Client: The target is a bacterial DUF504 domain-containing protein, with this sequence: MEAGSIIILNLQDPREKIIGKLLAISPSGITIKGVDVNSFNDWMKQFTHKQTAAIIFPTTVFFPLHRVVSCYLDENMGDVPSFSSQFKVKTKREITKVL

The starting binder is a nanobody: QVQLVETGGGLVQAGGSLRLSCAASGSTFSTYAMGWFRQAPGKEREFVATISRSGGSTYYADSVKGRFTISRDNGKNMVYLQMHSLKPEDTAIYYCAARRGLLSAAPSYYQYWGQGTQVTVSS

Folding the sequences together gives this model.
Amino acid sequence: MEAGSIIILNLQDPREKIIGKLLAISPSGITIKGVDVNSFNDWMKQFTHKQTAAIIFPTTVFFPLHRVVSCYLDENMGDVPSFSSQFKVKTKREITKVL
Amino acid sequence: QVQLVETGGGLVQAGGSLRLSCAASGSTFSTYAMGWFRQAPGKEREFVATISRSGGSTYYADSVKGRFTISRDNGKNMVYLQMHSLKPEDTAIYYCAARRGLLSAAPSYYQYWGQGTQVTVSS
């Protein structure tokens, strides 16, 4: 897992789930640029045929390691497409180019 | 849970300035992303500005970019909207809002709302 990888970050206290680009990982924590998973569909919609102002903003955030439950690569899981694959199909853009 | 109270609204001439304040109470303010929205009579509530929980990231509606500045003071549990170069089109009730999570311009993502403060810009 390297900087530039698209990852899913599960957090606690409070619980948050982020889909984004890994910027840095260290013993102290994780820096990610991403969006909340529950905002992902709305974020994809801003790149479709609408001429609207952006409503979901990718954000660069550092999370200390004690908040991290898990960090894993965004990959296809059997017949379930990854967020990156869904993004590509829906928006016709590479998720790595907008993060 | 958080309670939000806006102040600082009023009547101002076009080209003038106002500073809105939003006082937060009830819970840990620094865990919320904050936003300002506005609603003119007969229109839907529209996004104005948002600021991340730390204050490190901000976004603005295109209609206010360069004229308005959102800021926060987590030590005082305050969010501010500094407004310059006001136009009659800025006339609206301005609402402070809070959400858990990253930044959004969509009102449906905000869980807590103030009662609003009226801003009226005369020509």

How does it sit on the target?

Consultant: Mostly through CDR3. Numbering sequentially along each chain, the binder's Arg99 forms a salt bridge with target Asp36, and its Leu102 nestles among target Ile18, Val35, Asp36 and Thr59. Binder Leu103 and Ala105 pair backbone to backbone with target Phe57 and Ile55, while Tyr109 reaches the target's Asp42. From CDR2, Thr50 and Tyr59 rest against target Phe57, and Arg53 pairs with target Glu16. All structures and effects on binding described here come from computation, not from measurement.

Client: What do L102F and Y109S do in the first trial?

Consultant: The pair is computed to be unfavorable. Phenylalanine puts a rigid ring where leucine fits against target Ile18 and Val35, and serine is probably too short to keep Tyr109's hydrogen bond to target Asp42. The variant has no reliable pose, and either CDR3 mutation could be responsible.

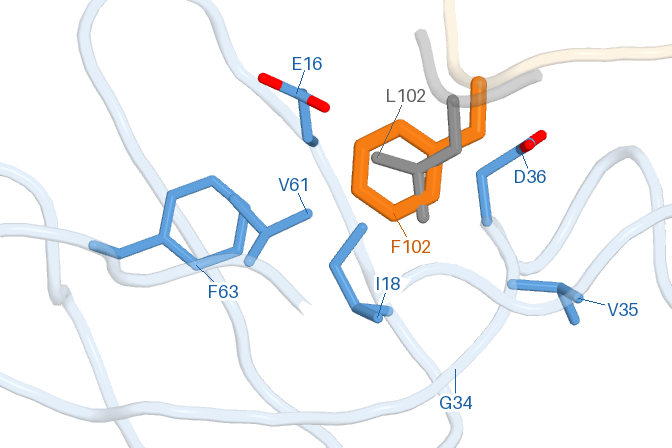
L102F is shown with the old side chain in gray, the new one in orange and target residues, including Ile18, Val35 and Asp36, in blue. These views use one predicted model apiece and draw its polar contacts as dashes; the text follows the consensus of the predictions, so the two can differ.

Client: What about Y109R alone?

Consultant: It is computed to be unfavorable against the starting design. The binder's tyrosine lies against target Ser39, Asp42 and Ile56, besides hydrogen-bonding to Asp42. Arginine could in principle pair with that aspartate, but no dependable arrangement emerges. I infer that a complementary charge does not replace the ring and its hydroxyl.

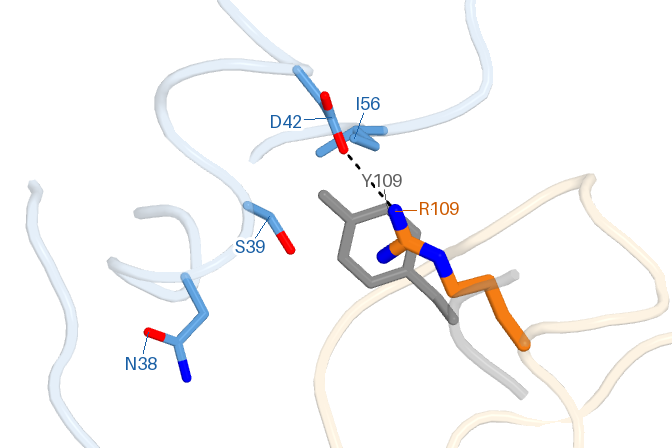
Y109R is shown with target Asn38, Ser39, Asp42 and Ile56.

Client: How does R53K fare in CDR2?

Consultant: The computed effect is unfavorable. Binder Arg53 makes its salt bridge to target Glu16 while lying near the target's positive Arg67. Lysine keeps the charge, though where it would sit is uncertain. Arginine's longer reach and broad, flat tip may be better for engaging the glutamate in these mixed surroundings.

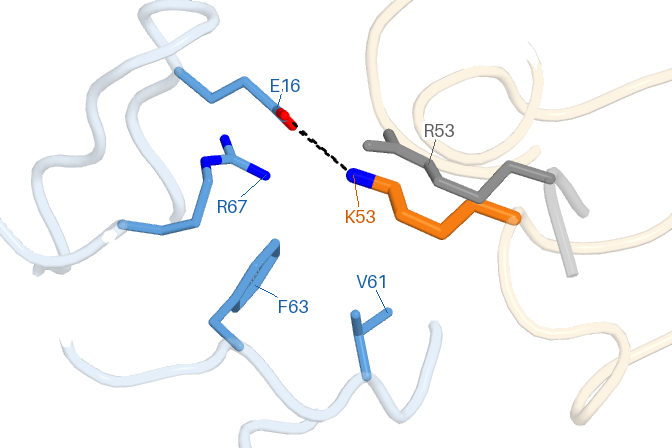
R53K is shown with target Glu16, Val61, Phe63 and Arg67.

Client: And Y109T?

Consultant: That mutation is computed to be unfavorable too, and the complex cannot be placed with confidence. Threonine retains a hydroxyl but holds it close to the backbone. It probably cannot span the distance to Ser39 and Asp42 on the target's helix as tyrosine does.

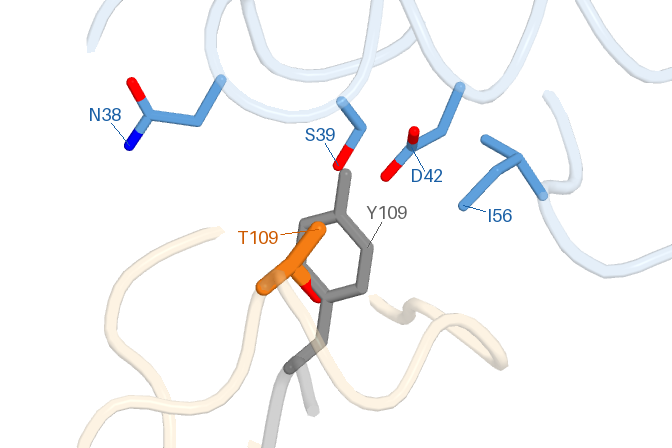
Y109T is shown with target Asn38, Ser39, Asp42 and Ile56.

Client: What happens with S57G?

Consultant: Glycine there is computed to be unfavorable. Ser57, in the binder's CDR2, only grazes target Thr59, and the variant gives no trustworthy structure, so contacts do not explain the result. Added loop flexibility is one possibility.

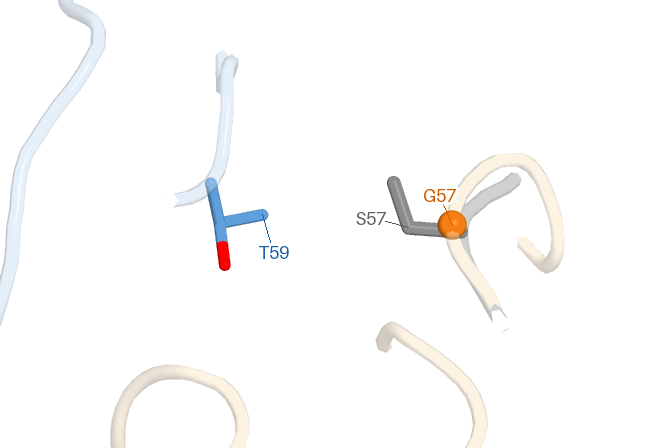
S57G is shown with target Thr59.

Client: The next trial is L102Y. How does it compare?

Consultant: It is computed to be unfavorable, so the starting design remains the current lead. Binder Leu102 sits against the target's strands, with a backbone hydrogen bond to target Asp36. Tyrosine's placement is unresolved, but together with the earlier phenylalanine it suggests that this spot has little room for an aromatic ring.

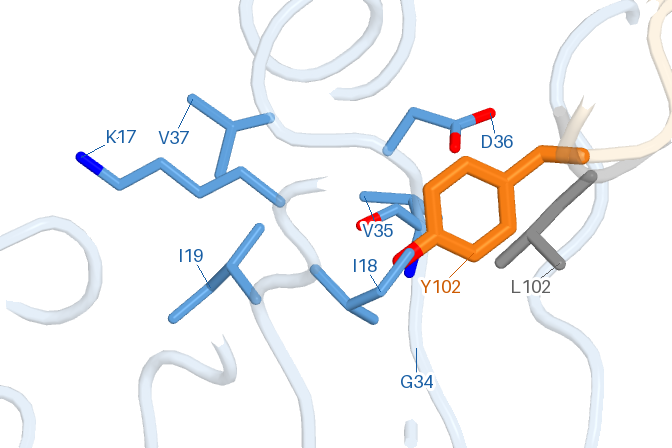
L102Y is laid onto the earlier design's pose, with target residues including Ile18, Gly34, Val35 and Asp36.

Client: What about S104I with A106F?

Consultant: Together they are computed to be favorable, and both enter the current lead. At CDR3 position 104, serine's hydrogen bond to the backbone of target Ile55 gives way to isoleucine packing against target Ile56. Binder Phe106 only brushes target Ile55, where alanine rests more closely, and binder Tyr109 loses its contact with target Ile56. The new hydrophobic contact at 104 may outweigh those losses, but neither mutation is tested alone.

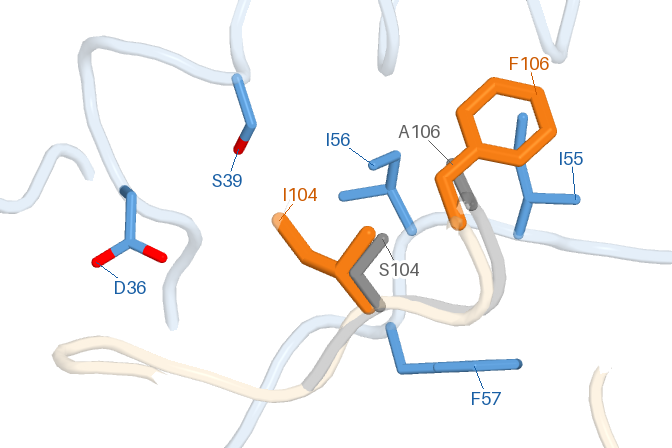
S104I and A106F are shown with target residues including Ile55, Ile56 and Phe57.

Client: From that lead, what do R99H and I104A do?

Consultant: They are computed to be strongly unfavorable, and no clear pose results. Histidine is shorter than arginine and mostly neutral, so it is unlikely to keep the salt bridge to target Asp36. Alanine removes most of the side chain that meets target Ile56. Either loss could matter.

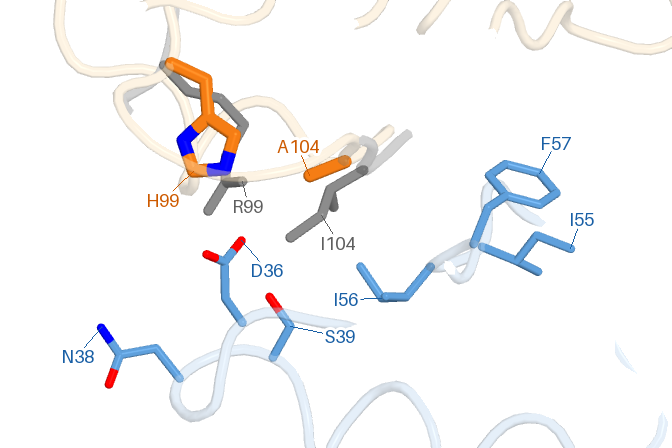
I104A and R99H are shown with target residues including Asp36, Ser39 and Ile56.

Client: And G101H with Y109Q?

Consultant: This combination is computed to be very unfavorable against the current lead. Gly101 in CDR3 lies just within reach of target Glu16 and Asp36, where a histidine might crowd the loop. Glutamine at 109 can form hydrogen bonds but lacks the ring that covers target Ser39 and Asp42. With the geometry uncertain, both explanations are tentative.

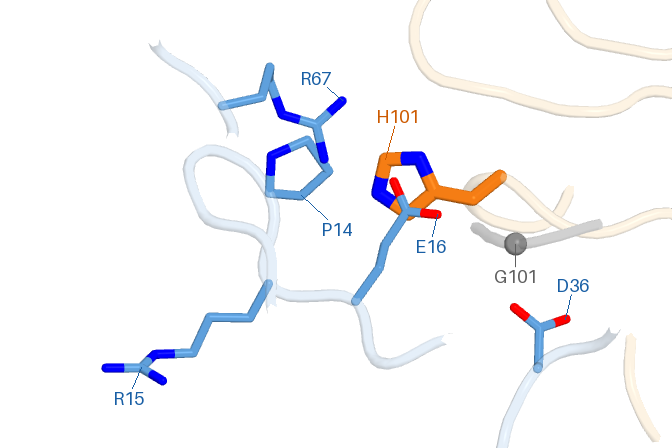
G101H is laid onto the earlier design's pose, with target residues including Pro14, Glu16 and Asp36.

Client: How do R100I and L102T fare?

Consultant: They are computed to be strongly favorable, and both are carried forward. Binder Arg100 touches target Pro14, while Ile100 keeps that contact and adds target Glu16. Binder Thr102 gives up leucine's packing with target Ile18, Asp36 and Thr59, but retains Val35 and the backbone hydrogen bond to Asp36. It also gains hydrogen bonds to the backbone of target Phe57 and Thr59. Nearby, binder Leu103 now meets target Thr59, while binder Ala105 loses its packing against target Phe57.

A plausible reading is that a small polar side chain satisfies backbone groups that leucine merely covers. Ile100 arrives at the same time, however, so the credit cannot be divided.

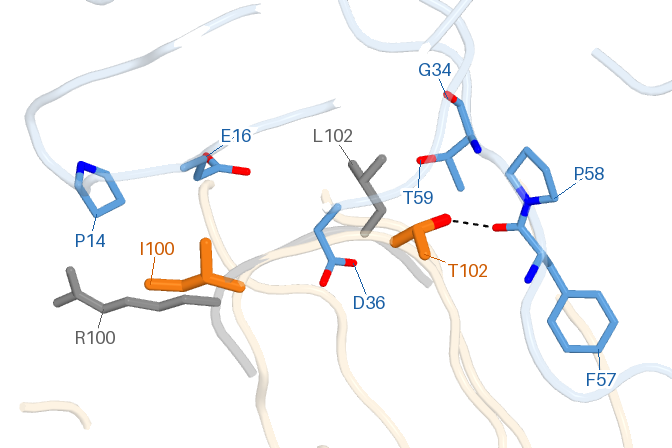
L102T and R100I are shown with target residues including Pro14, Glu16, Asp36, Phe57 and Thr59.

Client: What does F106L do?

Consultant: By a large margin, it is computed to be favorable, and it joins the current lead. In the preceding lead, binder Phe106 has come to rest against target Ile55, and leucine rests against the same residue. The contacts therefore do not explain the size of the gain. A smaller, more adaptable aliphatic side chain may simply fit this target loop better.

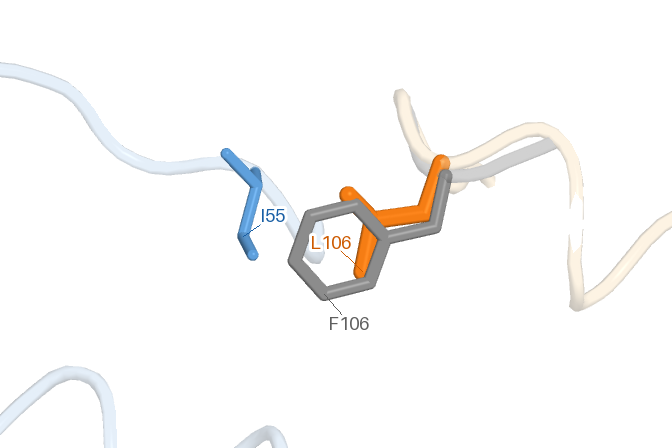
F106L is shown with target Ile55.

Client: What about Y59K with R99E?

Consultant: The computed result is strongly unfavorable, with no dependable pose. Glutamate at binder position 99 replaces the salt bridge to target Asp36 with a like charge, which should repel. Lysine at binder position 59 removes the aromatic ring lying against target Phe57. The charge reversal is a natural suspect, but this trial does not isolate it.

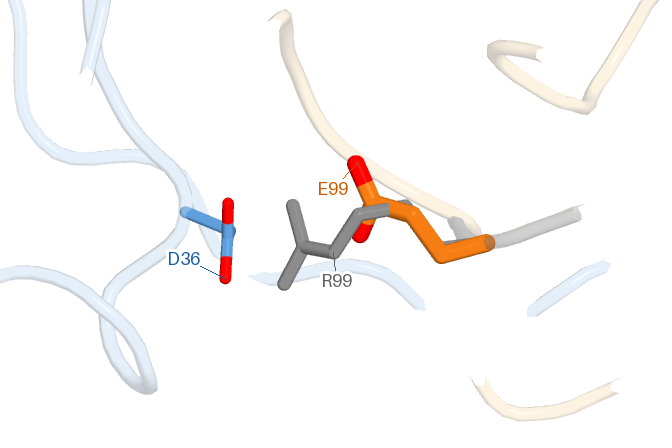
R99E is laid onto the earlier design's pose, with target Asp36.

Client: And Y59L alone?

Consultant: It is computed to be unfavorable. Leucine still contacts target Phe57, as the CDR2 tyrosine does, but binder Leu103 loses its own packing against that ring. Tyrosine may help arrange the hydrophobic cluster around Phe57 in a way leucine cannot.

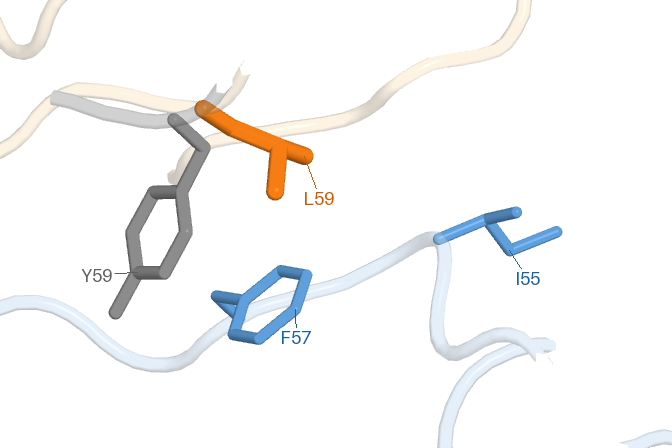
Y59L is shown with target Ile55 and Phe57.

Client: How does the trial of Y59S and L103D turn out?

Consultant: That pair is computed to be highly unfavorable, and the binder's position becomes uncertain. Its Tyr59 and Leu103 both lean on target Phe57, with Leu103 also touching target Thr59. Serine offers little surface, and aspartate would put a charge beside a nonpolar ring. The backbone hydrogen bond from position 103 to target Phe57 might suffer as well.

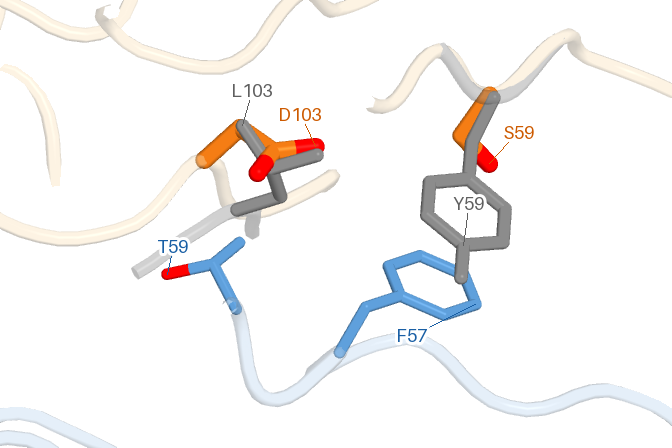
L103D and Y59S are laid onto the earlier design's pose, with target Phe57 and Thr59.

Client: What about Y59D with Y109S?

Consultant: These mutations are also computed to be strongly unfavorable. The binder loses the tyrosine against target Phe57 and the one against target Ser39 and Asp42. There is no reliable structure to inspect, but short polar replacements probably leave both patches poorly covered.

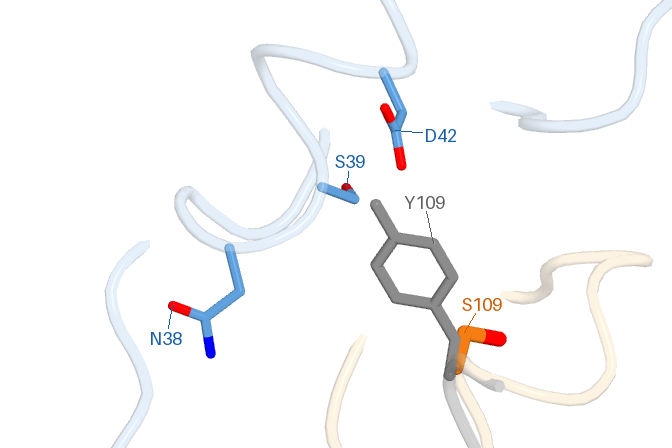
Y109S is laid onto the earlier design's pose, with target Asn38, Ser39 and Asp42.

Client: And Y59R?

Consultant: Relative to the current lead, it is computed to be unfavorable. Arginine keeps contact with target Phe57, and binder Thr102 even gains a hydrogen bond to target Thr59, so the contacts alone do not account for the decline. Since leucine also falls short, I infer that Phe57 prefers an aromatic partner here.

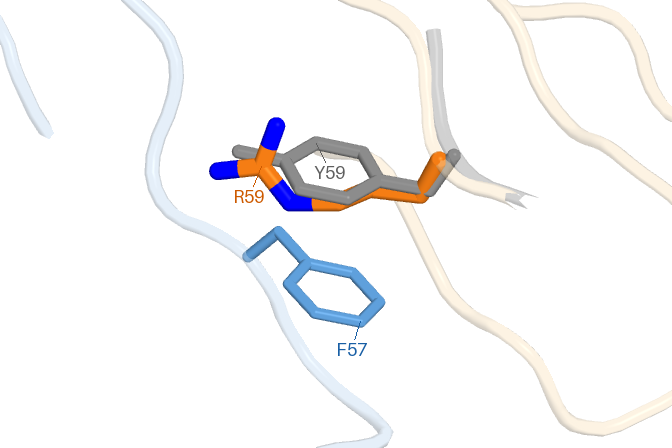
Y59R is shown with target Phe57.

Client: Which design is best overall?

Consultant: The one carrying R100I, L102T, S104I and A106L, all in CDR3. It is computed to be far more favorable than the start, and its interface is predicted with confidence. Its sequence is: QVQLVETGGGLVQAGGSLRLSCAASGSTFSTYAMGWFRQAPGKEREFVATISRSGGSTYYADSVKGRFTISRDNGKNMVYLQMHSLKPEDTAIYYCAARIGTLIALPSYYQYWGQGTQVTVSS

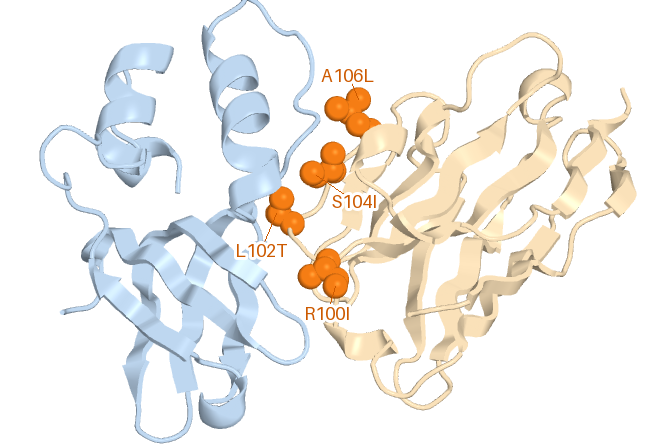
The whole final complex is shown with the target in pale blue, the binder in pale orange and the side chains that differ from the start as orange spheres.

Client: So what does this target want from a binder?

Consultant: The predictions favor a CDR3 that follows the target's Ile55 to Phe57 loop, making backbone hydrogen bonds through Leu103 and Ala105 and aliphatic contacts through Leu103, Ile104 and Leu106. They favor a small hydrogen-bonding threonine at binder position 102 together with isoleucine at 100. Around that core, they favor keeping binder Tyr59 against target Phe57, Tyr109 against target Ser39 and Asp42, and the binder's Arg53 and Arg99 opposite target Glu16 and Asp36, respectively.

They argue against aromatic bulk at binder position 102, nonaromatic replacements for either tyrosine, lysine at 53 and glycine at 57. Losing the positive charge at 99, enlarging Gly101, shrinking Ile104 or putting an acid at 103 also looks best avoided, though that evidence comes only from paired mutations.